Mutations at the interface of a nanobody and a PqqD family protein

The target is a PqqD family protein from a Gammaproteobacteria bacterium.

Target sequence: MADYDLAMTVTRHIALSPKAICQEVHGEMVILDMESEQYFSLNEVGSKLWRLLESDSNLSLAIIGLLDQYEVEGNQLRRDVELLVAELISAGLVSESHVAN

Starting nanobody, numbered sequentially along the chain: QVQLQESGGGLVQAGGSLRLSCAASGGTGSPYAMGWFRQAPGKEREFVAASKRIFGLSYYADSVRGRFTISRDNAKNTVYLEMNSLKPEDTAVYYCAAAERYVDLTDFEGSVDFWGQGTQVTVSS

In silico complex, binder last:
Amino acid sequence: MADYDLAMTVTRHIALSPKAICQEVHGEMVILDMESEQYFSLNEVGSKLWRLLESDSNLSLAIIGLLDQYEVEGNQLRRDVELLVAELISAGLVSESHVAN
Amino acid sequence: QVQLQESGGGLVQAGGSLRLSCAASGGTGSPYAMGWFRQAPGKEREFVAASKRIFGLSYYADSVRGRFTISRDNAKNTVYLEMNSLKPEDTAVYYCAAAERYVDLTDFEGSVDFWGQGTQVTVSS
């Protein structure tokens, strides 16, 4: 089985919900989910991740973008991003898809 | 284990502002989620706002949206609640809450592991 090869050749994409209305206030992001009518917010770093994904849904590129802008350990950032993505999926604010390379 | 110390409560006139703080200590790291609940006399405790350690992902009760802002300083293991446009209906004891593990913020109360002792906020007309 080429599971390791597939994981290395699969590009993960995180698509933002079209029903999420966003507004940035003082570098932080406020998000209204029109479907659930719930309000969320993200701090400055989370807001930057959201904007990176908005520009290009490729998760690996978004993580690289954060590593270029912040002095943070790469493995820790990746773990933190995975936890955030899981929460955003659970809240219906994003969805994940995979693209074979 | 984790101990929570609230501060910043007090008496304020309607339309005024207060900032609550809650510092967490005694754990092995920053709590995964921290937040605020409040309880007015004769009423059940209700959720106000919560924020995760990761990227400041935060969730607010409908009754405070647009008026209250939650934030965290992870280096100090401290959560803040900035309360603006205060109304007499905001009068309550405000309790800090923390969860050590993954939490669905839309059901934060069910995951709370630690509670603070509370700080009184009184809004006079």
């Amino acid at each position: 089985m080429a599971d390791y090869d597939l994981a290395m050749t699969v590009t993960r994409h995180i698509a933002l919900s079209p029903k999420a209305i966003c507004q940035e206030v003082h570098g932080e992001m406020v998000i209204l989910d029109m479907e659930s009518e719930q309000y969320f917010s993200l701090n400055e770093v989370g807001s930057k991740l959201w904007r990176l994904l908005e520009s290009d849904s490729n998760l690996s590129l978004a993580i690289i973008g954060l590593l270029d802008q912040y002095e943070v350990e790469g493995n820790q950032l990746r773990r933190d991003v995975e936890l955030l993505v899981a929460e955003l999926i659970s809240a219906g604010l994003v969805s994940e898809s995979h693209v074979a390379n | 284990q984790v101990q929570l110390q609230e501060s910043g409560g007090g008496l304020v006139q309607a339309g005024g502002s207060l900032r609550l703080s809650c510092a967490a200590s005694g754990g092995t790291g920053s709590p995964y989620a921290m937040g605020w609940f409040r309880q007015a006399p004769g009423k059940e405790r209700e959720f106000v706002a919560a924020s995760k350690r990761i990227f400041g992902l935060s969730y607010y009760a409908d009754s405070v949206r647009g008026r209250f802002t939650i934030s965290r300083d992870n280096a100090k293991n401290t959560v803040y609640l900035e309360m603006n446009s205060l109304k007499p209906e905001d009068t309550a004891v405000y309790y800090c809450a923390a969860a050590e593990r993954y939490v669905d913020l839309t059901d934060f109360e069910g995951s709370v592991d630690f509670w603070g002792q509370g700080t009184q906020v009184t809004v006079s007309s």

All structures and binding outcomes here are computed predictions, with no experiment behind them.

The first mutant combines Y59F in CDR2 with T106L in CDR3. Y59 hydrogen-bonds to the target's Q38 and lies against Q38 and F40, while T106 only grazes Q38. With both mutations, predicted binding goes up. F59 gives up the hydrogen bond but stays against F40, and L106 now rests on Q38. Nonpolar contact with this strand may be worth more than the lost bond, though neither mutation can be credited alone. This mutant becomes the template, the best design so far and the basis for further mutations.

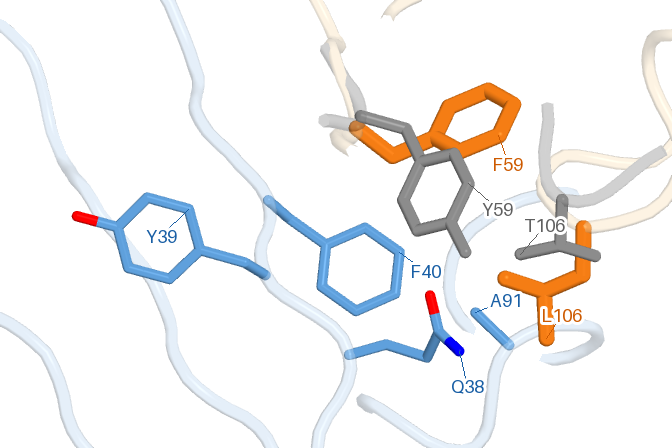
Y59F and T106L near target residues Q38, Y39, F40 and A91, with old side chains in gray, new ones in orange and the target's residues in blue. These views use one predicted model apiece and draw its polar contacts as dashes; a bond that most other predictions lack is treated as absent in the text.

L57G removes a CDR2 side chain that sits against the target's L42, L84 and E87. The model says this greatly weakens the interface, and it finds no reliable binding mode. Glycine probably leaves a hydrophobic gap between strand and helix, and may also loosen the loop.

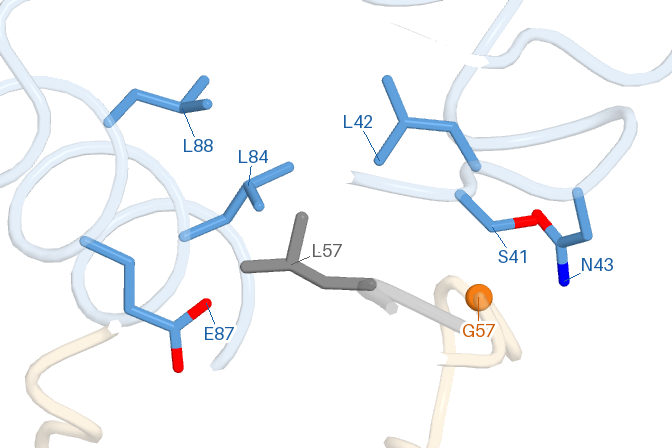
L57G among target residues L42, L84, E87 and L88.

The next mutant pairs F55Y with Y102Q. In CDR2, F55 nestles among the target's V45, G46, L77, D80, V81 and L84 and makes a backbone hydrogen bond with N43. In CDR3, Y102 leans on the target's E87. Together the mutations sharply decrease predicted affinity, leaving the binder's placement uncertain. Burying a hydroxyl in a largely nonpolar pocket could be costly, but the loss of the ring at 102 may contribute.

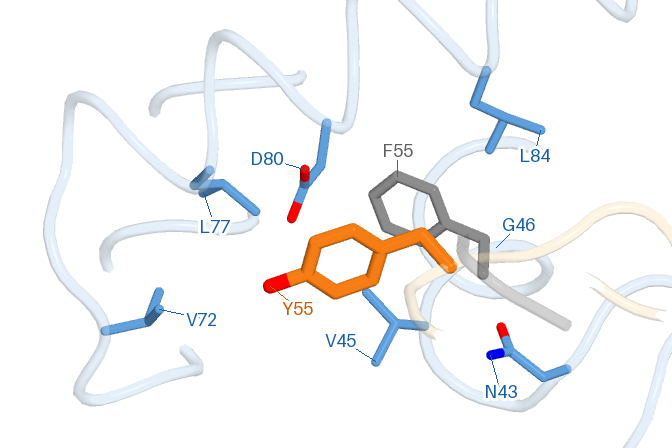
F55Y with target residues N43, V45, G46, L77, D80 and L84.

L57I puts an isomer in place of the leucine that touches the target's L42, L84 and E87. Following this mutation, the modelled complex shows severely impaired binding and no dependable geometry. Isoleucine is similarly hydrophobic but branches closer to the backbone, so the site appears to select for shape.

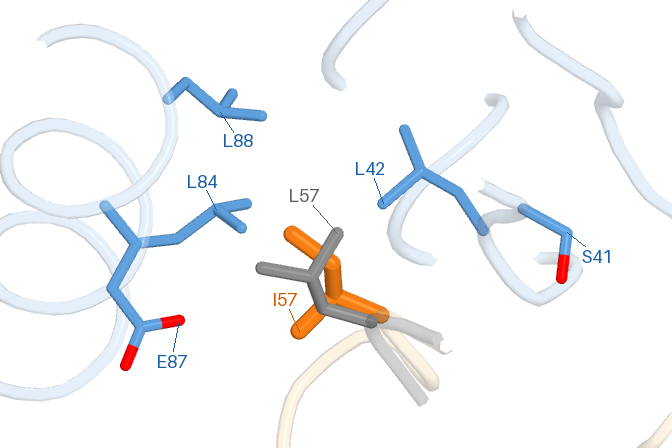
L57I beside target residues L42, L84, E87 and L88.

F55L and S58T change the ring in the target's helical pocket and a CDR2 serine whose backbone pairs with the target's S41. With these mutations made, the template is predicted to remain by far the better binder. The mutant cannot be placed with confidence. Leucine may underfill the pocket, or threonine may disturb the backbone pairing, and the two effects cannot be separated.

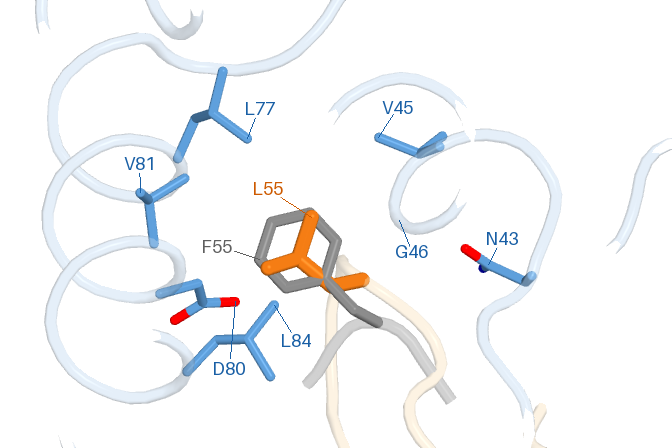
F55L with target residues N43, V45, G46, L77, V81 and L84.

S58H alone alters the serine that pairs with the target's S41. Predicted binding drops steeply, and no trustworthy complex emerges. Histidine could in principle make the same backbone bond, so the contacts do not explain the loss, although a bulkier side chain may be awkward here.

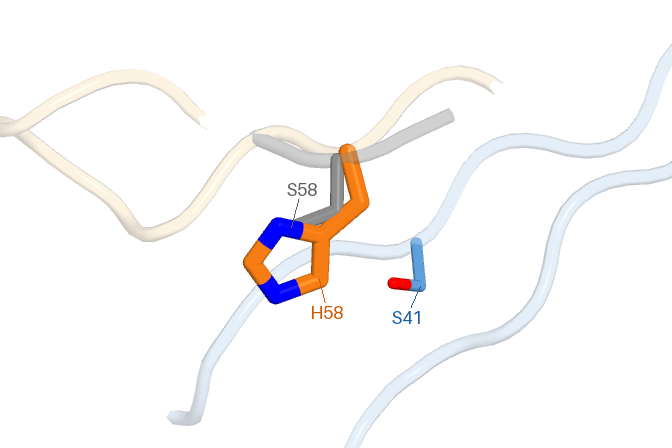
S58H next to target residue S41.

L57S with F59A shortens the side chains that cover the target's L42, L84 and E87 and its F40, respectively. The model says the pair leaves a much weaker interface, with no well-defined arrangement. Both mutations strip away nonpolar surface, and either could be responsible.

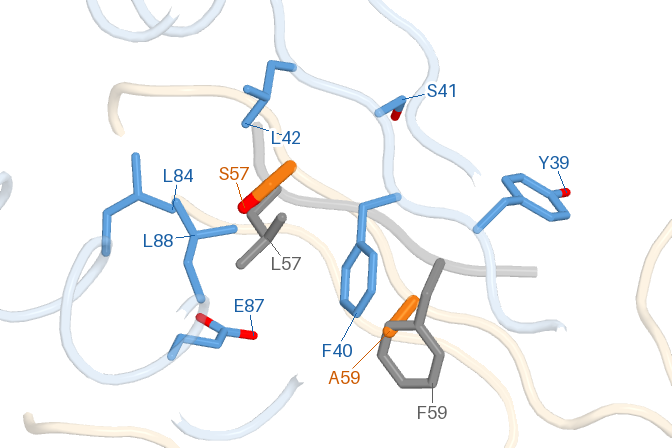
L57S and F59A with target residues F40, L42, L84 and E87.

F55V and Y102N replace the ring in the pocket around the target's V45 and L84 and the ring resting on its E87. Predicted affinity decreases greatly, and the binder has no secure position. Valine is probably too short to fill the pocket, though asparagine may share the blame.

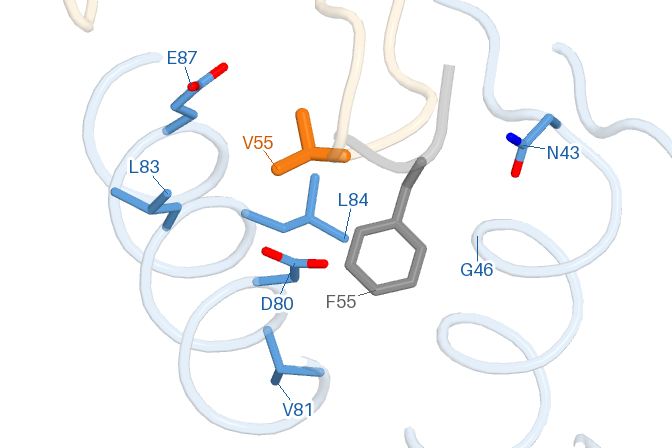
F55V, laid onto the earlier design's pose, with target residues N43, G46, D80, V81 and L84.

G56S adds a side chain to a CDR2 glycine that only brushes the target's S41, L42 and N43. Afterward, the complex shows essentially unchanged predicted binding. S56 settles against N43, while the binder's D104 loses a hydrogen bond to the target's S90. The gain and loss may cancel, and the template keeps its glycine.

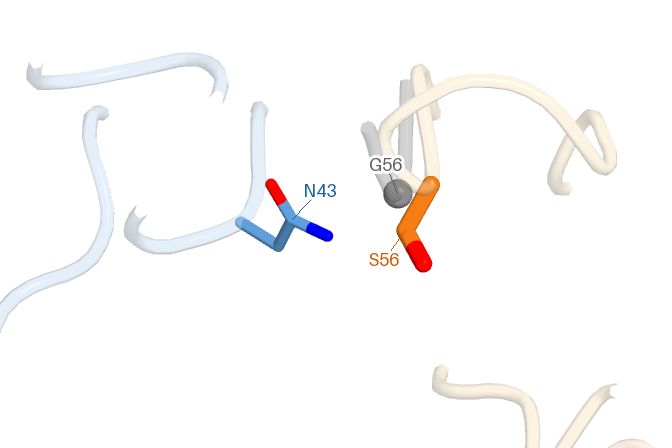
G56S beside target residue N43.

L57F with S58T enlarges both the residue facing the target's L42, L84 and E87 and its neighbor paired with S41. The template is expected to bind far better than this mutant, whose docking is unresolved. A ring may crowd the space that leucine fits, but the effect of threonine is again unknown.

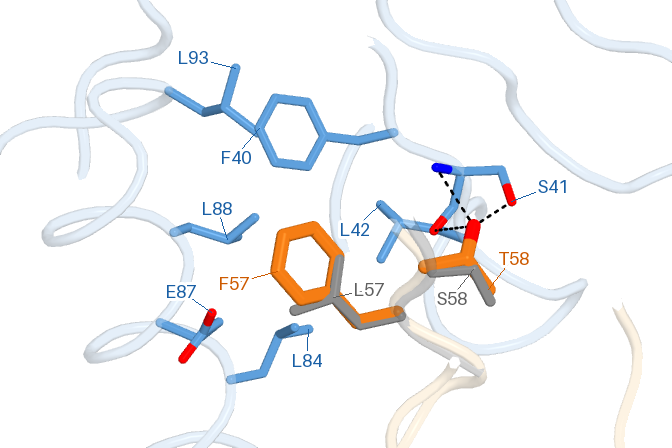
L57F and S58T with target residues F40, S41, L42, L84 and E87.

L57S now appears by itself, changing the leucine against the target's L42, L84 and E87 while retaining F59. Predicted binding falls a long way, again without a credible complex. The earlier pairing with F59A is therefore unnecessary for a large loss. As with glycine and isoleucine, the likely cause is a failure to reproduce leucine's close nonpolar fit.

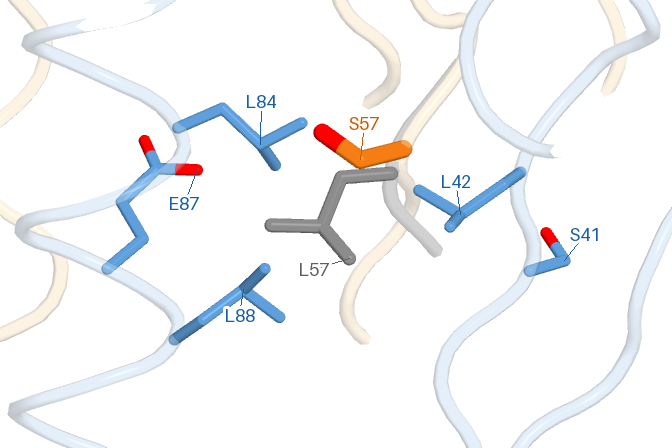
L57S among target residues L42, L84, E87 and L88.

S58R and D104S alter the serine paired with the target's S41 and the CDR3 aspartate that hydrogen-bonds to its S90. The model says they weaken the interface. R58 keeps the backbone pairing and adds a hydrogen bond to S41 and a salt bridge to the target's E28, but S104 scarcely reaches S90. The binder's L105 also leaves the target's F40, and the binder's D62 comes near the like-charged target residue E37. These costs seem to outweigh the new bonds, though neither mutation can be singled out. Since arginine can be accommodated at 58, size alone does not account for the histidine result.

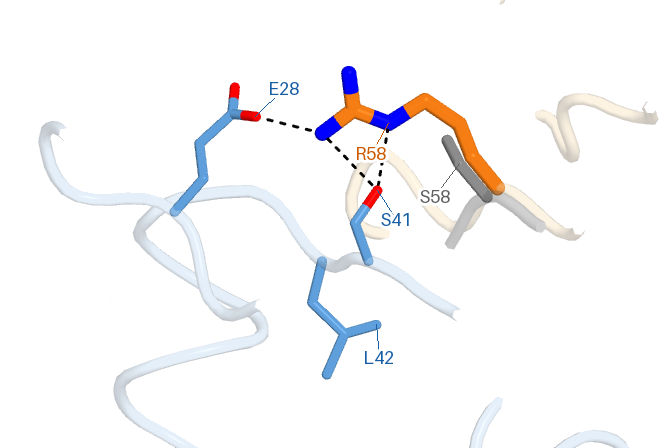
S58R with target residues E28, S41 and L42.

Y102F removes the hydroxyl from the CDR3 ring lying on the target's E87. This mutation increases the binder's predicted affinity. F102 touches the target's A86 as well as E87, and the backbone of the binder's L105 gains a hydrogen bond to E87. The less polar ring probably lets the loop sit more closely against the helix. Y102F joins the template.

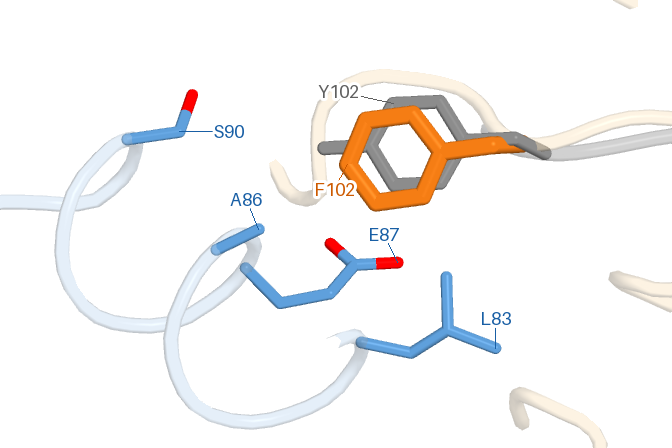
Y102F against target residues L83, A86, E87 and S90.

Y32K replaces a CDR1 tyrosine that both rests on and hydrogen-bonds to the target's E87. The resulting complex shows impaired binding in the model. Despite its complementary charge, K32 makes no lasting contact with the target. The binder also loses the contact of I54 with L84 and the hydrogen bonds from D104 to S90 and from L105 to E87. The tyrosine ring may help support the neighboring loops in a way that a flexible lysine cannot.

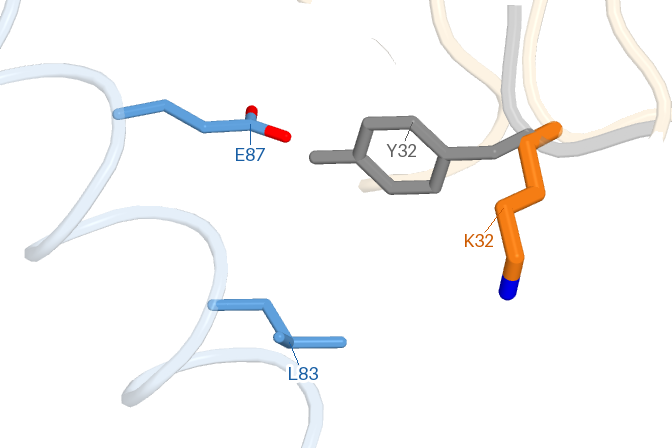
Y32K near target residues L83 and E87.

F55W enlarges the ring enclosed by the target's V45, G46, L77, D80, V81 and L84. The prediction leaves the template far ahead as a binder and gives no convincing placement for the mutant. Because this mutation stands alone, the loss belongs to position 55. The pocket probably suits phenylalanine closely and has too little room for an indole.

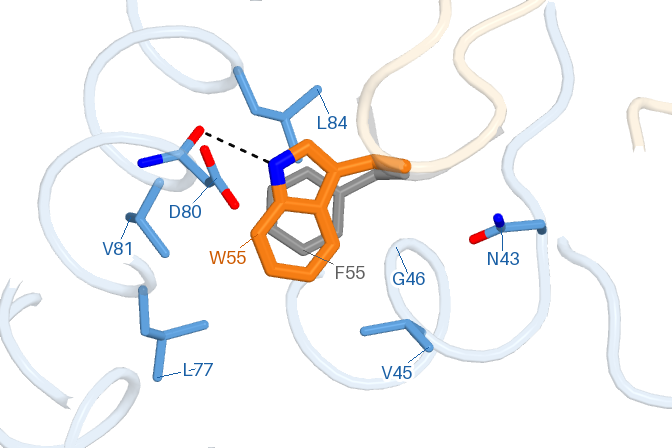
F55W with target residues V45, G46, L77, D80, V81 and L84.

G56A adds a methyl group to the glycine that skims the target's S41, L42 and N43. Predicted binding goes down. A56 meets N43, but CDR3 loses the hydrogen bonds from D104 to S90 and from L105 to E87, along with the contact of L106 with the target's Q38. Serine at 56 also cost the S90 bond, so a side chain here may shift the binder at the expense of CDR3. Why serine fares better is unclear, and it was tested on an earlier template.

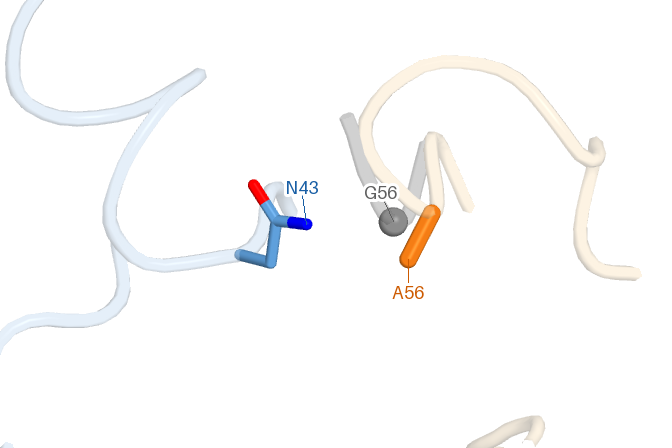
G56A beside target residue N43.

D104Y puts an aromatic ring in place of the aspartate hydrogen-bonded to the target's S90. The model says this greatly strengthens the interface. Y104 lies across the target's A86, E87 and S90, and the binder's L106 reaches the target's A91, although the binder's Y32 and F102 both lose contact with E87. Covering the helix with a ring seems to be worth more than the contacts given up, and removing a negative charge near E87 may also help. This mutant becomes the template.

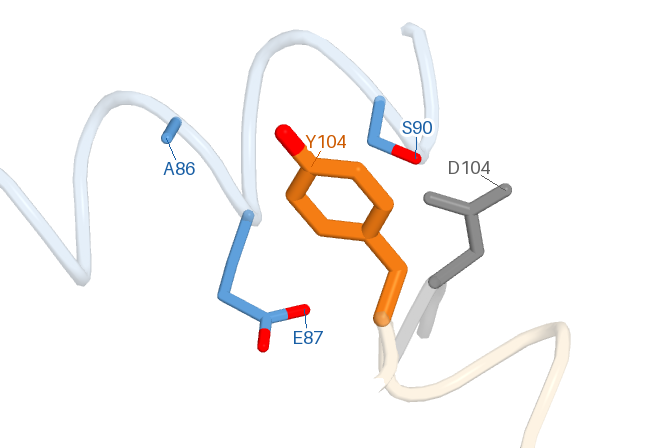
D104Y against target residues A86, E87 and S90.

The best design overall carries Y59F, Y102F, D104Y and T106L. It is predicted to bind far better than the starting nanobody, through a confidently modelled interface.

Final sequence: QVQLQESGGGLVQAGGSLRLSCAASGGTGSPYAMGWFRQAPGKEREFVAASKRIFGLSFYADSVRGRFTISRDNAKNTVYLEMNSLKPEDTAVYYCAAAERFVYLLDFEGSVDFWGQGTQVTVSS

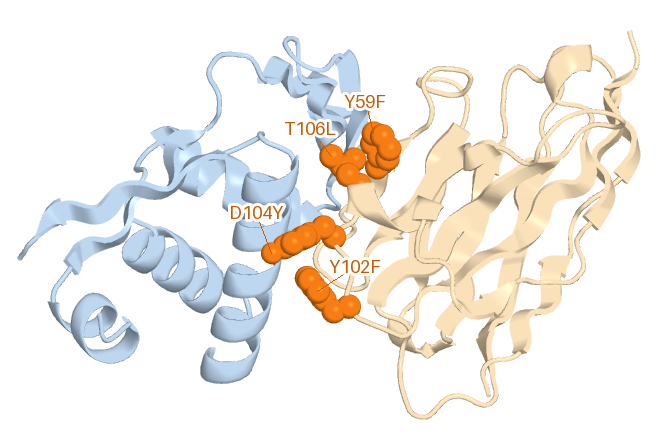
The whole final complex, with the target in pale blue, the binder in pale orange and the side chains that differ from the start as orange spheres.

The predictions favor a binder with a closely fitted hydrophobic center in CDR2: phenylalanine at 55 in the pocket between the target's helices, and leucine at 57 against the target's L42 and L84. Around this center, the best design keeps I54 on the helix, a salt bridge from K52 to the target's E87, and backbone pairing from S58 and Y60 to the target's S41 and Y39. Of these flanking residues only S58 was varied, and serine remains the preferred choice. Glycine suits position 56, with serine tolerated, and tyrosine is favored over lysine at 32.

The predicted gains come from aromatic and nonpolar side chains at the edges: tyrosine at 104 over the target's A86, E87 and S90, phenylalanine at 102, and the pair F59 and L106 over the target's Q38 and F40. The predictions argue against changing the size or branching of residues 55 and 57, and against adding a charge merely because an opposite one lies nearby on the target.